# Tuning a nanobody against a Brevibacillus DUF1934 protein

The surface this nanobody covers is built mostly from β-strands, with a few loops along its edges. It mixes aromatic and aliphatic side chains with polar and charged ones, and it belongs to a DUF1934 domain-containing protein from Brevibacillus. All structures and binding outcomes here are model outputs, and none has been measured.

The target sequence: MQNVTIQLVITHTADRQTERTELRYPGRAANRENGWYFSYTEQVEGIGEVGTILKIALSEVTLLRQGKLQMKQVFAKGKSSECHYVSPHGRFRMETYTRMLRIEREEERPAAIRTQYQLWLDGQYLGEYELDVRIDWE

The starting nanobody: QVQLVESGGGLVQAGGSLRLSCAASGSVRSIVLMGWYRQAPGKERELVAAIITVLDSTYYADSVKGRFTISRDNAKNTVYLQMNSLKPEDTAVYYCAASGQLIYYNYWGQGTQVTVSS

Modelled complex:
């Protein structure tokens, strides 16, 4: 396994206004037959540590959170995915629709992803989101 | 792009009540999560109560269940924390927080002091 730095920018757009969250975590990378896996620990205010796995396959990205926040989002262009979002607020059905997914690679290793998606929680639309991930290989 | 202004803090005797208000302005239609945090001297900030605005789904920390109630006024973009049966242990600065995301709070108020005397 190899050390990396994971940089994330999450953008939410609603009513023509944009909100950004920028995060930076140390992480570990592993190559498997079905893609690259990145693991890191997120620090979530009021909740604490959340174990996170980002899987980058050829045309699909999976974001998995485990612990006090549980969710699994699968990003694939033009596809919907559903999971249960489990948090201190309760348990909800989350739907993600991927409008766009771009994966940039350098020397066959993931360097960046960008995905634009829509999100619903128990059937209520939350807005347009963009996830940008940059992987800094050590 | 969202401003949060808390009010309603003060000094109260144990067993008393206070009602905190948090008025949101600016890009309020983007907010999906609002909540109240508190921080006592020398302690970490903790989540007290929260509401998912589009679902009216509420959360309460175990230490305040049955005593505190979060509510909101849909017309005014305002959330309230009704705090009953106050204890000296509830003494803290109370912060309003809001998010356009479900996990990370992007906006924070400046805080309002609540002091509960015995």
């Amino acid at each position: 396994m190899q050390n990396v730095t994971i940089q994330l920018v999450i953008t939410h757009t609603a009513d023509r206004q944009t909100e950004r969250t920028e995060l930076r975590y140390p992480g570990r990378a592993a190559n498997r037959e079905n893609g690259w896996y990145f693991s890191y620990t997120e620090q979530v205010e009021g909740i604490g540590e959340v174990g996170t796995i980002l899987k980058i396959a050829l045309s699909e990205v999976t974001l998995l959170r485990q612990g006090k926040l549980q969710m699994k989002q699968v990003f694939a262009k033009g596809k919907s995915s559903e999971c249960h979002y489990v948090s201190p607020h309760g348990r909800f059905r989350m739907e993600t629709y991927t409008r766009m997914l771009r994966i940039e690679r350098e020397e066959e290793r993931p360097a960046a992803i960008r995905t634009q998606y829509q999100l619903w929680l128990d059937g209520q639309y939350l807005g347009e989101y963009e996830l940008d991930v940059r992987i800094d290989w050590e | 792009q969202v401003q949060l202004v808390e009010s309603g803090g003060g000094l109260v005797q144990a067993g008393g009540s206070l009602r905190l208000s948090c008025a949101a302005s600016g890009s309020v239609r983007s907010i999906v999560l609002m909540g109240w945090y508190r921080q006592a001297p020398g302690k970490e900030r903790e989540l007290v109560a929260a509401i998912i605005t589009v679902l009216d789904s509420t959360y309460y920390a175990d230490s305040v269940k049955g005593r505190f109630t979060i509510s909101r006024d849909n017309a005014k973009n305002t959330v309230y924390l009704q705090m009953n049966s106050l204890k000296p242990e509830d003494t803290a600065v109370y912060y309003c927080a809001a998010s356009g995301q479900l996990i990370y709070y992007n906006y924070w108020g400046q805080g309002t002091q609540v002091t509960v005397s015995s």

Numbering runs sequentially along each chain and follows no antibody scheme. At the start, the binder's CDR1 lies by the target's Asp15, Gln17 and Glu19, while CDR2 covers the target's His89, Phe92 and Leu121. CDR3 stretches across the strands, reaching the target's His12, Thr21, Arg65 and Tyr85. Each variant carries one or two replacements in the binder and is compared with the incumbent, the best design so far.

## G100R/Y107I

For G100R/Y107I, the predicted call is worse. In CDR3, the backbone of Gly100 hydrogen-bonds to the target's His12 and Tyr129. Arginine gains a salt bridge to the target's Glu19 but gives up the His12 bond, while Ile107 loses the tyrosine's contact with Glu19. A bulky residue at 100 may disturb the loop, though the two replacements cannot be separated here. The starting design stays.

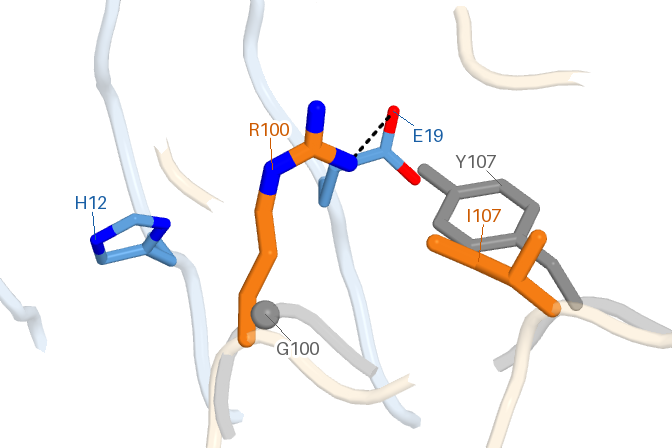
G100R/Y107I beside the target's His12 and Glu19, with old side chains in gray, new ones in orange and target residues in blue. Each close-up shows one of several predicted models, with close polar atoms joined by dashes; the description keeps to bonds found in a majority of the models.

## S30Q

Set against the target, variant S30Q shows a predicted gain in affinity. Ser30 in CDR1 hydrogen-bonds to the target's Glu19, whereas the longer glutamine rests against the target's Gln17. Packing along this strand may be worth more than serine's hydrogen bond, for which water can compete. S30Q is carried forward.

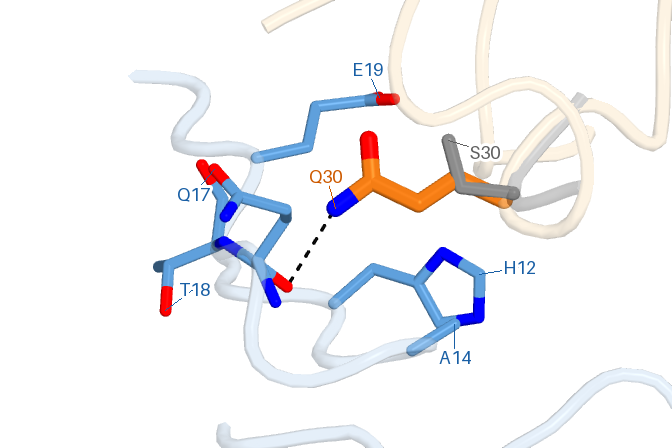
S30Q with the target's His12, Gln17, Thr18 and Glu19.

## I52V

Of the incumbent and the I52V variant, the better predicted binder is the incumbent. Ile52 in CDR2 touches the target's His89, Phe92 and Leu121. Valine, one carbon smaller, reaches only Phe92, and the binder's Ser99 and Tyr104 also lose hydrogen bonds to the target. This largely hydrophobic patch probably favors a larger side chain, so isoleucine stays.

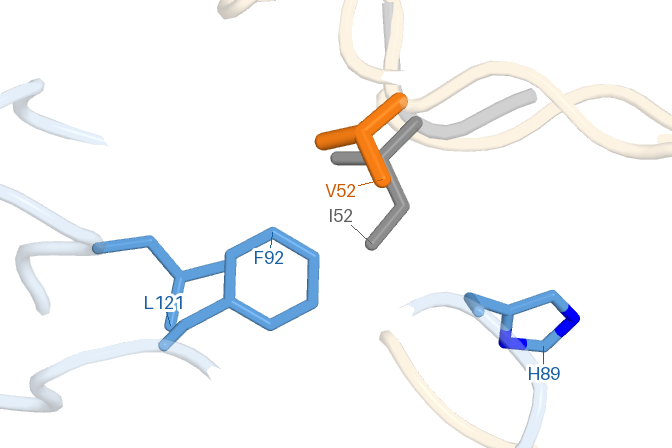
I52V with the target's His89, Phe92 and Leu121.

## I52A/S99D

Our model suggests that I52A/S99D severely hinders recognition of the target. It cannot place the binder with confidence, so there are no new contacts to read. Alanine removes most of the side chain facing the target's Phe92, and Asp99 puts a negative charge where a CDR3 serine bonds to the target's acidic Glu19. Either could be costly, and neither is kept.

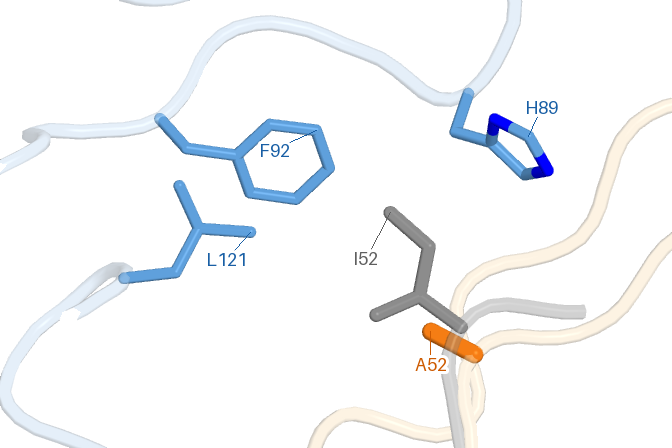
I52A, laid onto the earlier design's pose, with the target's His89, Phe92 and Leu121.

## Q30V/Y59T

With Q30V/Y59T, the complex is predicted to form more readily. Gln30 touches only the target's Gln17, but Val30 lies along Gln17, Thr18 and Glu19 and makes a backbone hydrogen bond to the target's His12. The binder's Val28 gains a backbone bond to Gln17 too. In CDR2, Thr59 keeps the tyrosine's contact with the target's His89 and lets go of Pro88.

A compact side chain at 30 may let CDR1 settle closer to the strand, although the gain belongs to the pair. This variant becomes the incumbent.

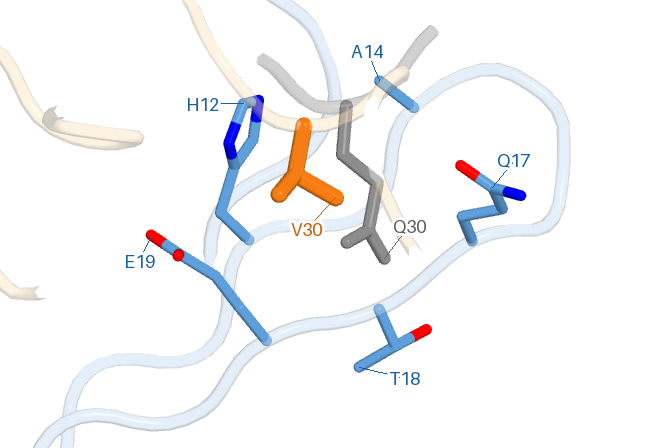
Q30V with the target's His12, Gln17, Thr18 and Glu19.

## Q101N/Y105L

The model's call on Q101N/Y105L is better. Both positions are in CDR3. The shorter Asn101 keeps glutamine's hydrogen bond to the target's Thr21 but no longer reaches Ile10 or Glu19. Leu105 sits against the target's Gly46, leaving the target's His89, to which Tyr105 was bonded. The binder's framework Tyr37 now bonds to that histidine.

The smaller residues may let loop and framework fit the surface together, but the contacts alone do not explain the gain. Both replacements are carried forward.

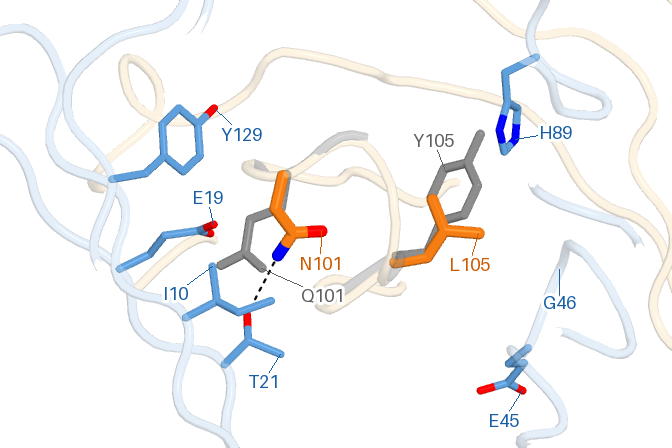
Q101N/Y105L with the target's Ile10, Glu19, Thr21, Gly46 and His89.

## S27R/L102Y

Variant S27R/L102Y registers a loss in computed affinity. Arg27 in CDR1 stays against the target's Gln17 and adds a hydrogen bond to the backbone of Thr18. In CDR3, Tyr102 keeps leucine's backbone bond and packing with the target's Tyr85, but swaps the target's Leu121 for Leu126. A rigid ring with a polar tip may suit this hydrophobic spot less well, though the arginine could also be responsible. The incumbent stands.

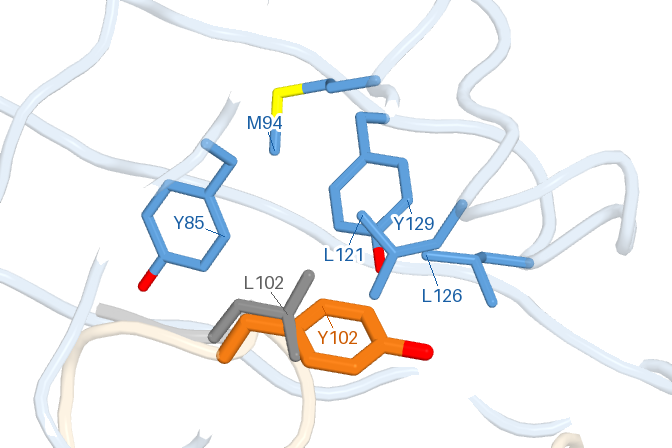
L102Y with the target's Tyr85, Leu121 and Leu126.

## G100S

Between the incumbent and the G100S variant, neither is predicted to bind better. Ser100 preserves glycine's backbone bonds to the target's His12 and Tyr129 and adds contact with Glu19. There appears to be room for a small side chain but no reward for it, so glycine stays.

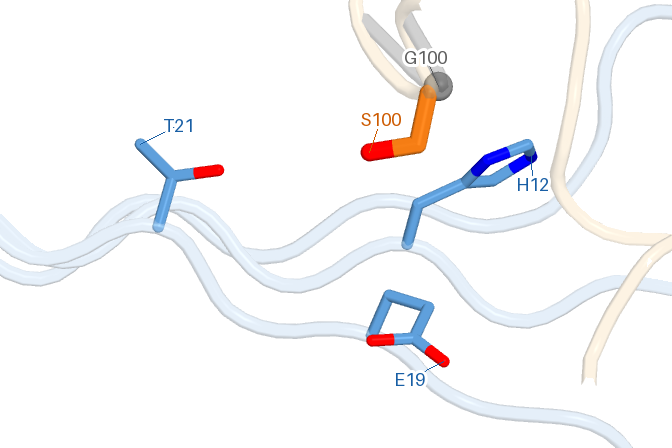
G100S with the target's His12, Glu19 and Thr21.

## R29S

The model suggests that R29S makes little difference to recognition of the target. Serine loses the CDR1 arginine's contact with the target's Asp15, keeps its backbone bond to the target's Gln17 and adds a side-chain bond there. The backbone interaction may be what counts, or the changes may cancel. Arg29 remains.

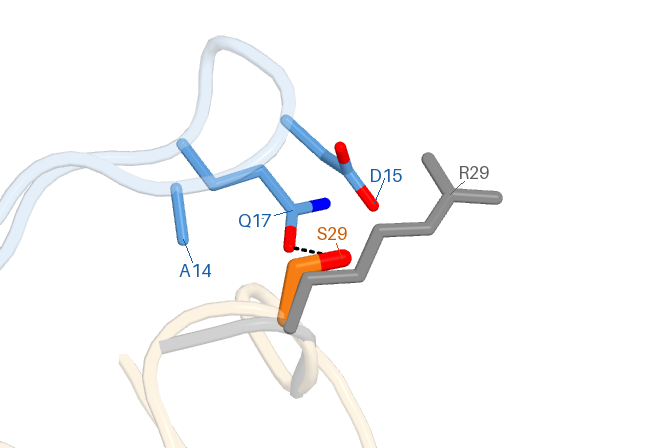
R29S with the target's Ala14, Asp15 and Gln17.

## Y107Q

After Y107Q, the complex is expected to form about as readily. Tyr107 in CDR3 leans on and hydrogen-bonds to the target's Glu19. Glutamine makes no lasting contact, but the backbone of the binder's Gly100 picks up a bond to Glu19. The tyrosine stays, yet it looks dispensable, which points tentatively to arginine as the trouble in G100R/Y107I.

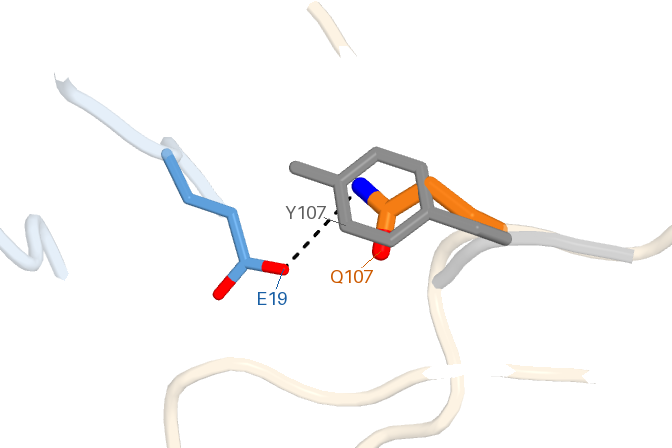
Y107Q with the target's Glu19.

## N101T

For N101T, the computed call is no real difference. Asn101 hydrogen-bonds to the target's Thr21, whereas threonine only grazes that residue and the target's Ile10, Glu19 and Tyr129. The binder's Gly100 again gains a backbone bond to Glu19, which may compensate. Asparagine is retained, although its bond does not seem essential.

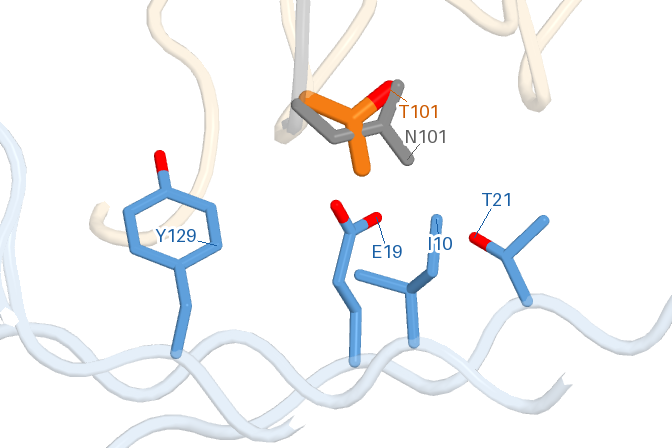
N101T with the target's Ile10, Glu19, Thr21 and Tyr129.

## S27H/L55T

Against the target, variant S27H/L55T shows essentially no change in predicted affinity. Like Arg27 before it, His27 stays on the target's Gln17 and adds a bond to the Thr18 backbone. In CDR2, Leu55 spans the target's Phe92, Leu121, Asp122 and Gln124, while threonine touches only Gln124. Either that packing contributes little or the histidine offsets its loss. The incumbent is unchanged.

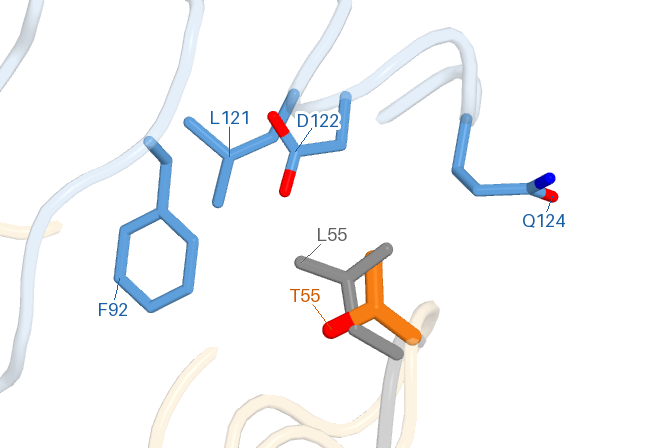
L55T with the target's Phe92, Leu121, Asp122 and Gln124.

## I52M/Y104L

Comparing the incumbent with I52M/Y104L, the model prefers neither. Ile52 by now touches only the target's Phe92, and the longer methionine reaches Leu121 as well. In CDR3, Tyr104 covers the target's Ile10, Thr21, Leu23, Glu42 and Val44, with a hydrogen bond to Glu42. Leucine holds on to just Thr21 and Leu23. A gain at 52 could be masking a loss at 104, or both could be neutral. The pair is not adopted.

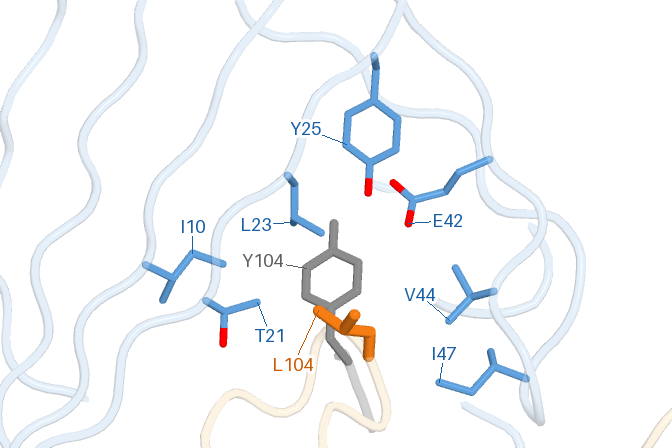
Y104L with the target's Ile10, Thr21, Leu23, Glu42 and Val44.

## V30A/Y104L

Our model suggests that V30A/Y104L leaves recognition of the target much as it was. Ala30 drops valine's contact with the target's Gln17, but keeps Thr18, Glu19 and the backbone bond to His12. Leu104 again touches only the target's Thr21 and Leu23. With Y104L tolerated alongside two different partners, the tyrosine's ring and its bond to the target's Glu42 are probably optional. The incumbent remains.

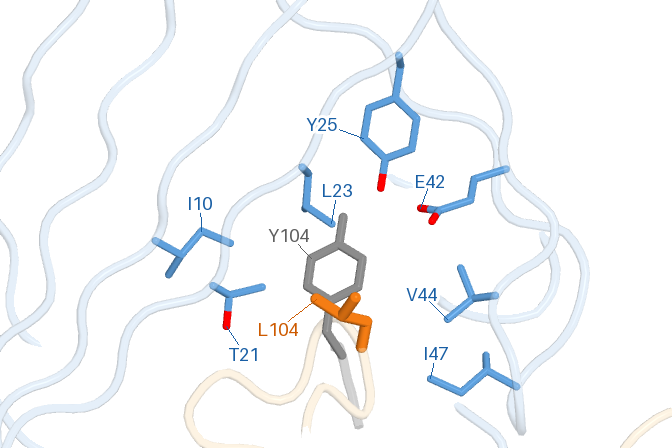
Y104L, here from the V30A/Y104L variant, with the target's Thr21, Leu23, Glu42 and Val44.

## I103W

With I103W, the modelled complex forms less readily. Ile103 in CDR3 nestles against the target's Arg65, Leu69 and Met71. Tryptophan keeps these and also reaches the target's Ile10, Leu119 and Tyr129, so the contacts alone do not account for the loss. The large indole may crowd the site or strain the loop, a reminder that touching more of a target need not mean fitting it better. Isoleucine stays.

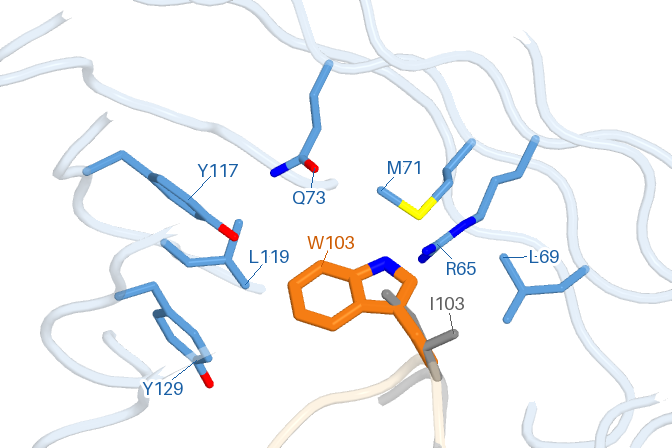
I103W with the target's Arg65, Leu69, Met71, Leu119 and Tyr129.

## S57A

The predicted call on S57A is about the same. Serine and alanine at this CDR2 position both rest against the target's Phe92. The hydroxyl makes no hydrogen bond to the target in the incumbent, so its removal probably costs little. Ser57 is kept.

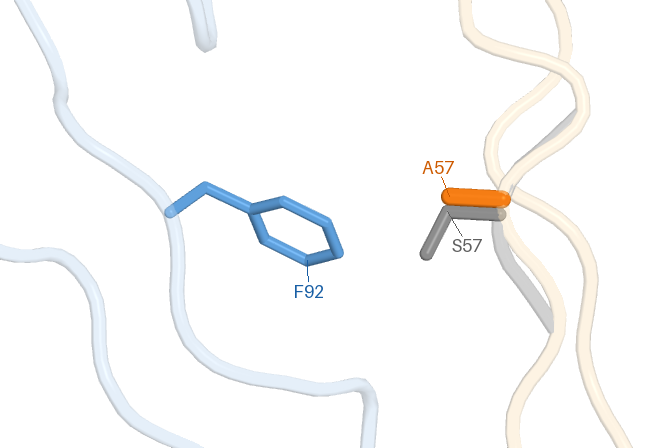
S57A with the target's Phe92.

## The resulting design

The best design overall is the one reached with Q101N/Y105L. It differs from the start by S30V/Y59T/Q101N/Y105L, is predicted to bind far better, and has a confidently modelled interface.

Its sequence: QVQLVESGGGLVQAGGSLRLSCAASGSVRVIVLMGWYRQAPGKERELVAAIITVLDSTTYADSVKGRFTISRDNAKNTVYLQMNSLKPEDTAVYYCAASGNLIYLNYWGQGTQVTVSS

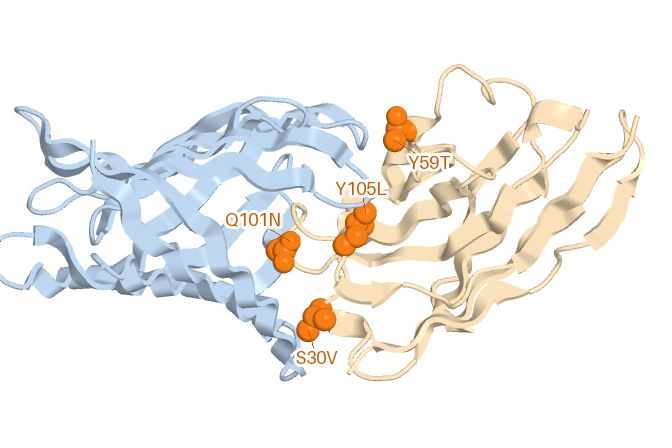
The whole final complex, with the target in pale blue, the binder in pale orange and the side chains that differ from the start as orange spheres.

## What this target wants

The predictions favor a CDR3 that lies close against the strands. A small residue at binder position 100, glycine or serine, preserves backbone bonds to the target's His12 and Tyr129. Medium-sized aliphatic side chains come next: Leu102 on the target's Tyr85 and Leu121, and Ile103 on its Arg65, Leu69 and Met71. Position 104 seems to accept tyrosine or leucine over the target's Thr21 and Leu23. Asn101 and Leu105 are favored as a pair, with threonine also tolerated at 101.

In CDR1, the model favors valine at 30, with alanine apparently acceptable, and backbone bonds to the target's His12 and Gln17. In CDR2, it favors a hydrophobic side chain larger than valine at 52, facing the target's Phe92. Thr59 and framework Tyr37 meet the target's His89, though neither is tested alone. Binder positions 29, 57 and 107 tolerate the alternatives tried.

The clearest things to avoid, by these predictions, are shrinking Ile52 and putting tryptophan at 103. Arginine at 100, aspartate at 99 and tyrosine at 102 are also suspect, but each appears only alongside another replacement. Across this surface, a close fit seems to matter more to the model than an extra salt bridge or a bigger side chain.